Edits to a nanobody against a Halolactibacillus DUF3006 protein

The target is a DUF3006 domain-containing protein from Halolactibacillus.

Target sequence: MKTVAVIDRFSDQDTAVILVESVQKEFVVKQAELPQEAKPNDYLDVEIIGQTLRIIGINHEETSSRKTSIQDKMAKLRAKNSGVSRRRR

Starting nanobody, numbered sequentially along the chain: EVKLVESGGGLVQPGGSLRLSCAASGSISFFFAIGWYRQTPGKQRDLVADIVNGVGINYGDSVKGRFTISRDNTKNTVYLQMNSLKPEDTAVYYCYGLTFLGDEYWGQGTQVTVSS

Computed backbone of the complex, before any changes:
Amino acid sequence: MKTVAVIDRFSDQDTAVILVESVQKEFVVKQAELPQEAKPNDYLDVEIIGQTLRIIGINHEETSSRKTSIQDKMAKLRAKNSGVSRRRR
Amino acid sequence: EVKLVESGGGLVQPGGSLRLSCAASGSISFFFAIGWYRQTPGKQRDLVADIVNGVGINYGDSVKGRFTISRDNTKNTVYLQMNSLKPEDTAVYYCYGLTFLGDEYWGQGTQVTVSS
Repeated sequence: MKTVAVIDRFSDQDTAVILVESVQKEFVVKQAELPQEAKPNDYLDVEIIGQTLRIIGINHEETSSRKTSIQDKMAKLRAKNSGVSRRRR
Repeated sequence: EVKLVESGGGLVQPGGSLRLSCAASGSISFFFAIGWYRQTPGKQRDLVADIVNGVGINYGDSVKGRFTISRDNTKNTVYLQMNSLKPEDTAVYYCYGLTFLGDEYWGQGTQVTVSS
């Protein structure tokens, strides 16, 4: 099954935690299995085969789109909740 | 679809404590951000506390040192321990979650009233 996953964090030496929402599972993989430039909060194209995760590569479009959408939603929520500011300029 | 259900609100005297719970119908590990906002009538919702992936735990300025957010992934529940409560903490407290897919969820809200 091919789907999109996200790198949650790098954990102990040489490992990373990968979240796959479509199956509600987290996977621990070696950092060597990741593309060299992969970093936390990057989105990946992956394939799930039984209980195993195979990393295809970084999905740059999903990474950019999802980060922007999430950041926008957080910013709107936080800005709306801060009340009136004297930031007229 | 994920549902968020708050509980633990109520009436408490100033200086008292309450513990709010937010139970999720799915795994809370998949929320990019999950936490608590509160709203009083006629005002916008204010951040109380949240847990944000890559950032950690955040508190609103008025609750720092008095409130503690935590989570229990085995129960898919987020908690808000509220100590040293003041009348200005009176509000409807909402559980909020934002998934890694960008979906937003709000609970129905639970009333907290701090009064003599």

Nothing here was measured in an experiment; all structures and effects on binding are computational predictions.

The first variant combines F30Y in CDR1 with V52I in CDR2 and is predicted to be damaging. The binder's F30 lies against target residues L19, V20, E21, Q24 and K25. Tyrosine adds hydrogen bonds to the backbone of Q24 and K25 but loses touch with V20 and E21, perhaps a poor trade. At binder position 52, valine and isoleucine both only graze the target's M74 and R78. Neither edit can be blamed alone, and the starting design remains the parent sequence.

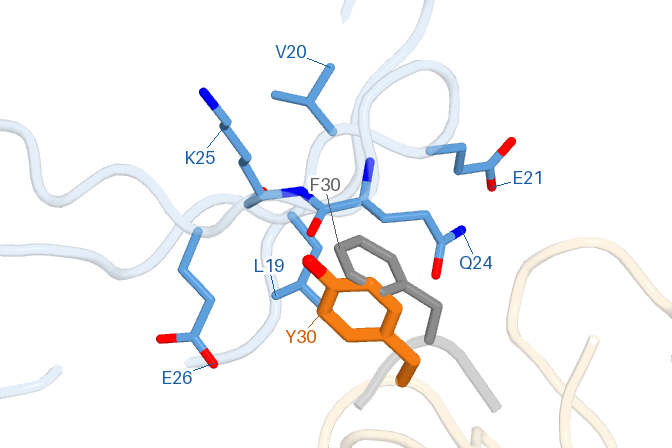
F30Y near target L19, V20, E21 and Q24 to E26, with the old side chain gray, the new one orange and target residues blue. In every panel, a dashed line is a polar contact in that particular model; some don't hold up in repeat predictions, and the text doesn't count them.

F100H, in CDR3, is expected to give a weaker binder. The binder's F100 rests on V6 and L19, hydrophobic residues on the target's strands, and makes a backbone hydrogen bond to Y43. Histidine keeps that bond and the V6 contact but loses L19, while elsewhere the binder's L47 parts from the target's R78. A smaller, more polar ring probably covers this greasy patch less well.

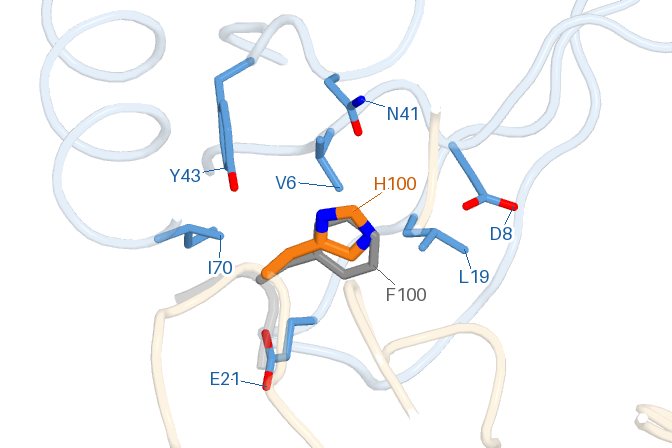
F100H with target V6, D8, L19, E21, N41, Y43 and I70.

Y96R, at the base of CDR3, is predicted to be damaging. The binder's tyrosine leans on L77 of the target helix, and with arginine the complex cannot be modelled reliably. One plausible reason is that a positive charge is a poor substitute for an aromatic face beside a leucine, especially on a helix that already carries K73.

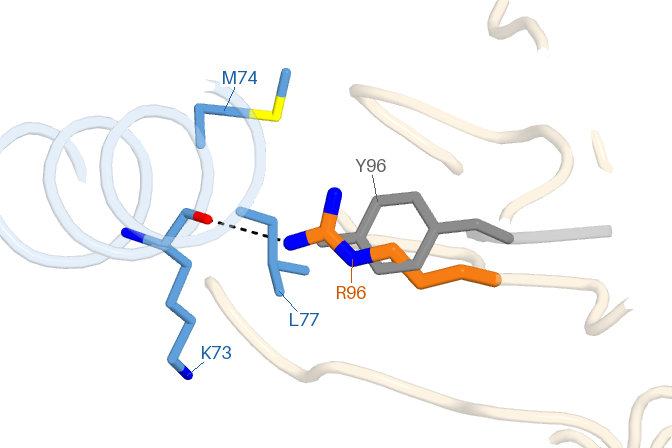
Y96R with target K73, M74 and L77.

The CDR1 edit S27L is predicted to be tolerated, with no real change. The binder's serine scarcely reaches the target's Q24, whereas leucine settles against it. Laying a hydrophobic group on a polar side chain seems to earn little, and the parent sequence is kept.

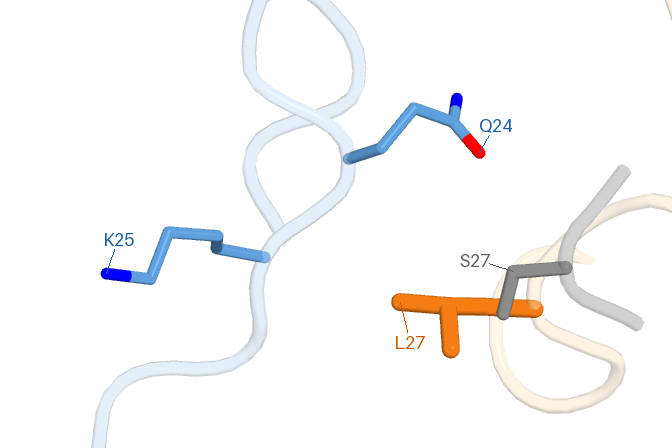
S27L with target Q24 and K25.

Pairing S27R with A33P, both in CDR1, is expected to produce a much weaker binder. No trustworthy binding arrangement emerges, so only the old contacts can guide us: the binder's S27 is marginal, while A33 sits against the target's M74. Proline restricts the backbone and removes an amide hydrogen, which could distort the loop there, but this variant does not separate its effect from that of arginine.

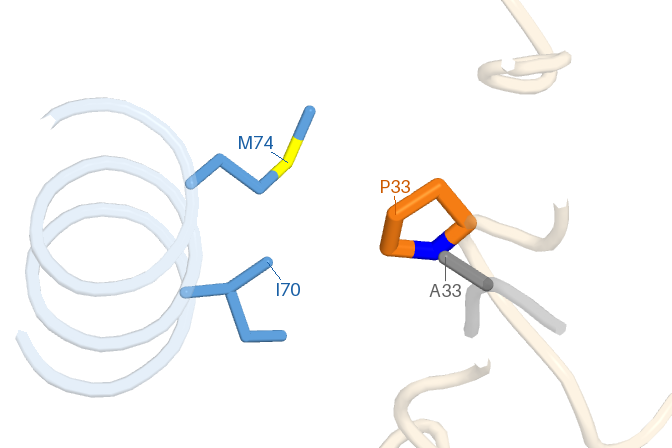
A33P with target I70 and M74.

D50N, in CDR2, is predicted to be tolerated, leaving binding about the same. The binder's D50 forms a salt bridge with the target's R78; neutral asparagine gives this up and merely brushes M74. The binder's L47 also leaves R78 and gains a backbone hydrogen bond to the target's N81. Either the salt bridge is worth little or the new bond compensates. The edit is not carried forward.

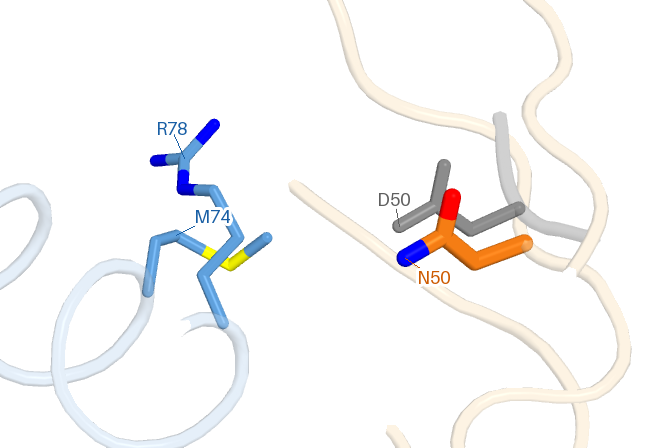
D50N with target M74 and R78.

A variant with F30Y and the CDR3 edit L98W is predicted to be severely damaging. The binder's L98 normally nestles among I70, K73 and M74 of the target helix, and the edited binder has no dependable placement on the target. Tryptophan may be too bulky for that space. However, F30Y also appeared in an earlier unfavorable pair and could share responsibility.

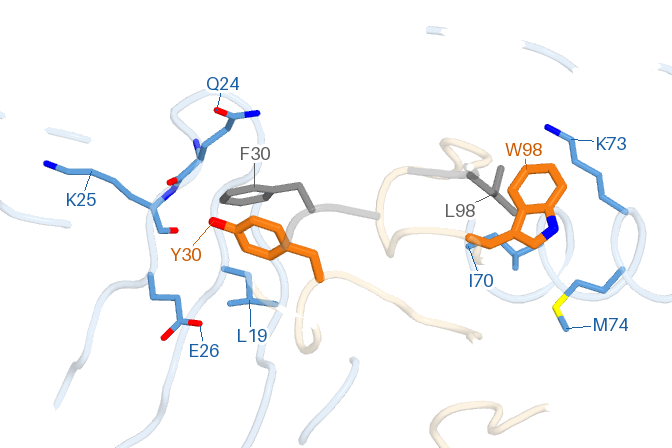
F30Y and L98W with target L19, Q24, K25, E26, I70, K73 and M74.

For L101I, in CDR3, the prediction is a tolerated edit with essentially no effect. Leucine and isoleucine both contact the target's E21 and R66, and isoleucine adds a backbone hydrogen bond to R66. In this parent sequence the two isomers appear to do much the same job, and leucine stays.

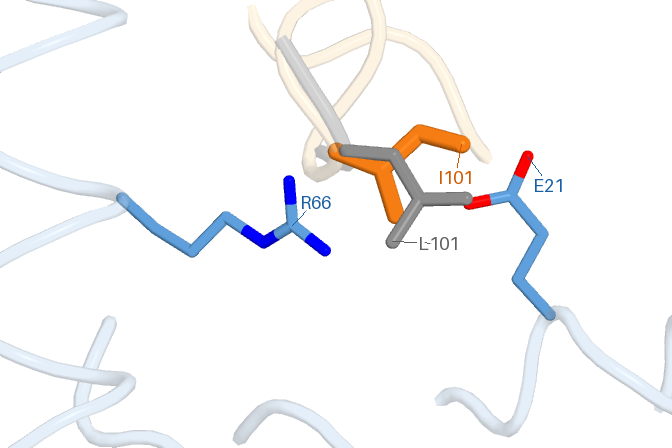
L101I with target E21 and R66.

Next, G102A in CDR3 is predicted to be advantageous. Alanine preserves glycine's backbone hydrogen bond to the target's K73, and it now also touches S69 on the same helix. The added methyl group may fill a small gap, and it may steady the loop, since alanine allows fewer backbone conformations than glycine. G102A joins the parent sequence.

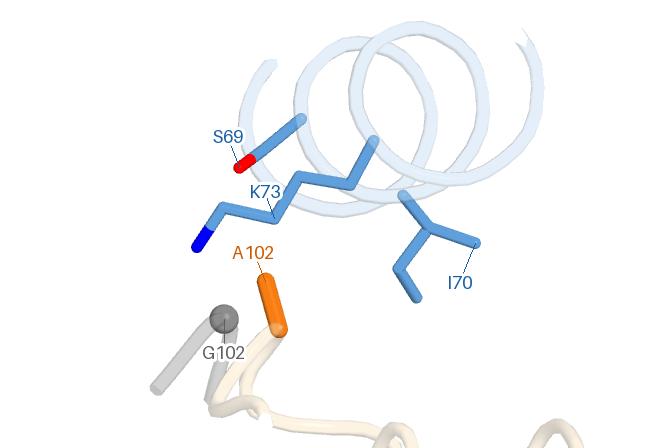
G102A with target S69, I70 and K73.

With S29R and F30L together in CDR1, the nanobody is expected to be a stronger binder. Where the binder's S29 hardly met the target's L19 and E26, arginine lies along E26 and forms a salt bridge with it, although it also approaches the positively charged R9. Leucine at binder position 30 retains L19, E21 and Q24 but releases V20 and K25. Meanwhile the binder's E1, S25 and G26 gain hydrogen bonds to the target's Q24, which suggests that this side of the nanobody settles differently. Credit belongs to the pair, and both edits enter the parent sequence.

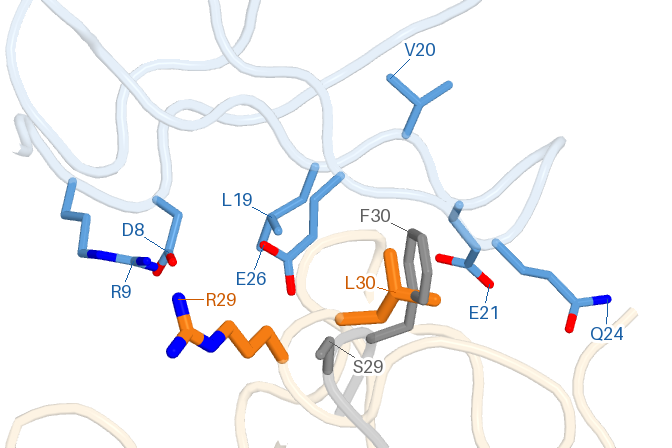
F30L and S29R with target D8, R9, L19, V20, E21, Q24 and E26.

R29Q combined with F100P is predicted to be strongly damaging. The model of this complex is too uncertain to read new contacts from. Glutamine removes the charge that paired with the target's E26. Proline removes the ring that covered the target's V6, L19 and Y43, and it may disturb the backbone hydrogen bond to Y43. Either change could contribute.

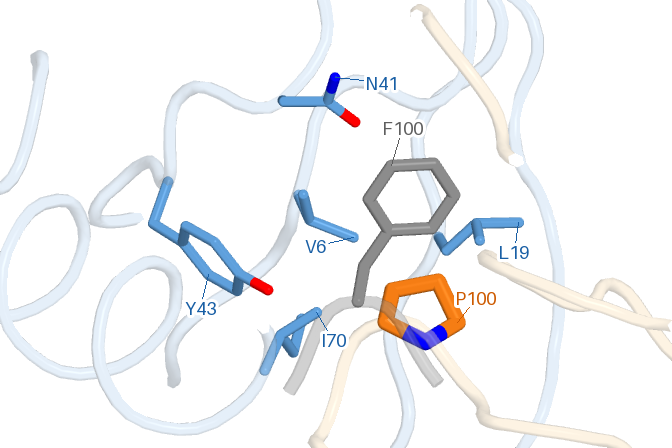
F100P with target V6, L19, N41, Y43 and I70.

S27R, now on its own, is expected to make a weaker binder. In the current parent sequence, the binder's S27 hydrogen-bonds to the target's E26 and, backbone to backbone, to Q24. Arginine keeps a backbone bond to Q24 and forms a salt bridge with E26, but the binder's E1, V2 and S25 lose their contacts with Q24. The new bridge may add little because the binder's R29 already pairs with that glutamate.

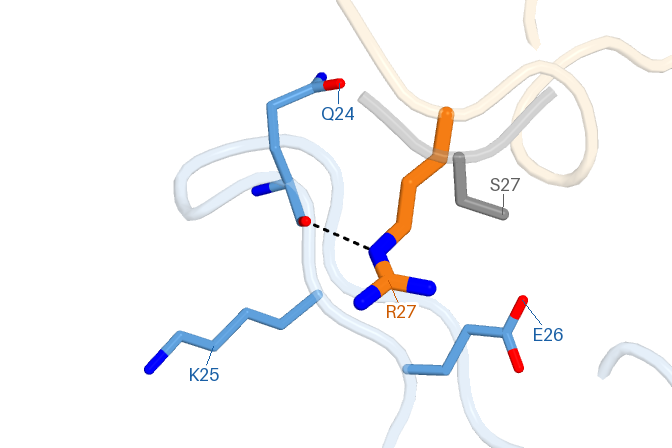
S27R with target Q24, K25 and E26.

The CDR3 pair L101I and E104S is predicted to be highly damaging. By now the binder's L101 reaches the target's V4 and Y43 as well as E21 and R66, and isoleucine misses V4 and Y43. Serine at binder position 104 is left with only a glancing contact to the target's K73, against which glutamate had rested. The binder's E1, V2 and S25 also lose Q24. It is tempting to blame E104S because L101I was tolerated before, but that was in a different parent sequence, where leucine had less to lose.

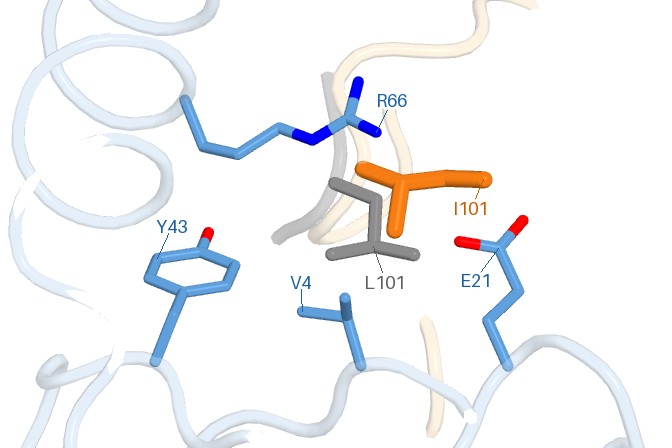
L101I with target V4, E21, Y43 and R66.

L101V alone is expected to yield a far weaker binder. Valine keeps the target's E21 and R66, including the backbone hydrogen bond, yet falls short of V4 and Y43, and the binder's E1, S25 and G26 lose their bonds to Q24. Like isoleucine, valine branches close to the backbone. The shared pattern suggests that, in this parent sequence, position 101 needs bulk farther out to reach the target's strands.

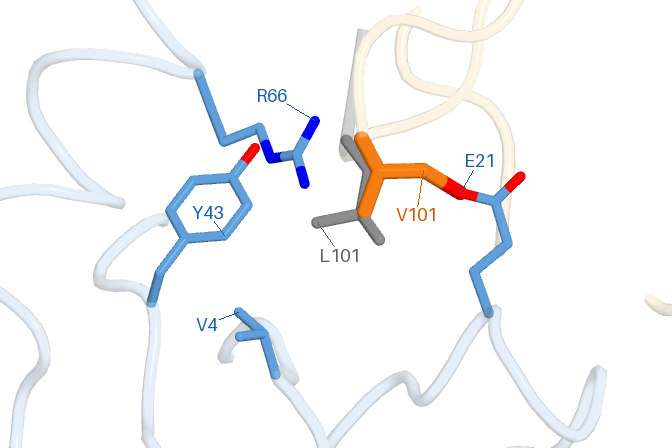
L101V with target V4, E21, Y43 and R66.

Back in CDR2, D50Y is predicted to be damaging. Tyrosine exchanges the salt bridge to the target's R78 for contact with M74. The binder's L47 shifts from R78 to N81, its R29 loses the salt bridge to E26, and its D103 moves off E21. Since D50N gave up the R78 bridge without a penalty, the likelier problem is that the large ring nudges the binder out of position.

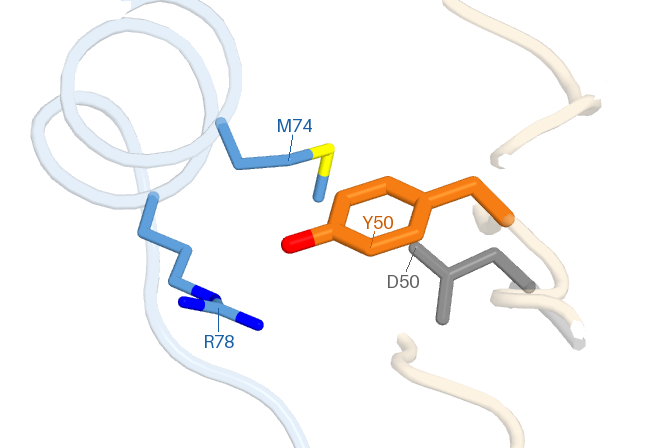
D50Y with target M74 and R78.

L101F is predicted to be advantageous. Phenylalanine keeps the target's V4, E21 and Y43 and the backbone hydrogen bond to R66; it stops resting against R66 and spreads onto A5, V6, L19 and V20. A broad nonpolar ring appears well matched to this largely hydrophobic strand surface. The binder's E1, V2 and S25 lose Q24 here too, so those contacts seem dispensable. L101F is carried into the parent sequence.

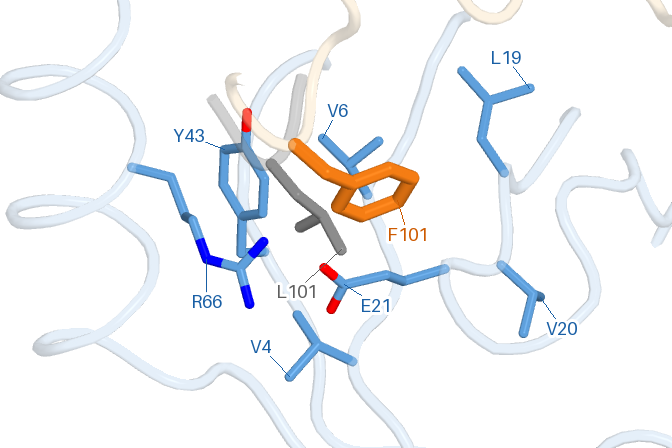
L101F with target V4, V6, L19, V20, E21, Y43 and R66.

The best design overall carries S29R, F30L, L101F and G102A, and is expected to be a much stronger binder than the starting nanobody. Its interface is modelled with confidence, and in it the binder's R29 pairs with the target's D8 instead of E26.

Final sequence: EVKLVESGGGLVQPGGSLRLSCAASGSIRLFFAIGWYRQTPGKQRDLVADIVNGVGINYGDSVKGRFTISRDNTKNTVYLQMNSLKPEDTAVYYCYGLTFFADEYWGQGTQVTVSS

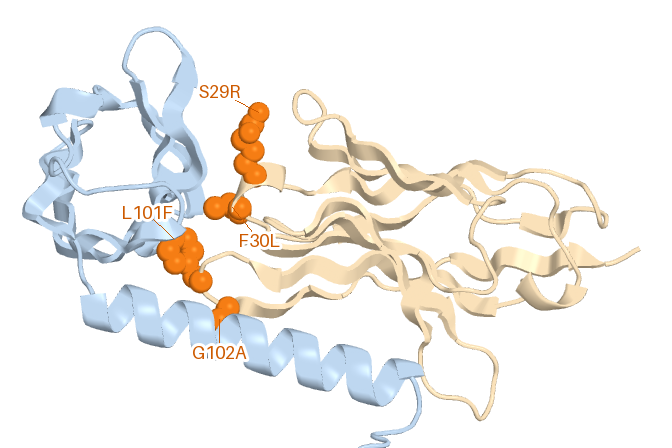
The whole final complex, with the target pale blue, the binder pale orange and side chains that differ from the start as orange spheres.

The predictions favor a binder that covers two hydrophobic surfaces on this target. On the strands, around V4, V6, L19 and Y43, they favor phenylalanine at binder positions 100 and 101, with backbone hydrogen bonds to the target's Y43 and R66. Along the helix, the target's I70, M74 and L77 are met by the binder's F32, A33, Y37, Y96, L98 and W106, all nonpolar or aromatic. Alanine is preferred to glycine at binder position 102, beside the target's K73. In CDR1, arginine at 29, near the target's acidic D8 and E26, is favored together with leucine at 30. Position 50 accepts aspartate or asparagine.

The predictions argue against histidine at binder position 100, valine at 101, arginine at 27 or 96, and tyrosine at 50. Proline at 33 or 100, tyrosine at 30, tryptophan at 98 and serine at 104 deserve caution, though each was seen only alongside another edit. Across these variants, fitting nonpolar side chains to the target's hydrophobic surfaces is a better guide to predicted binding than adding hydrogen bonds or salt bridges around the edge.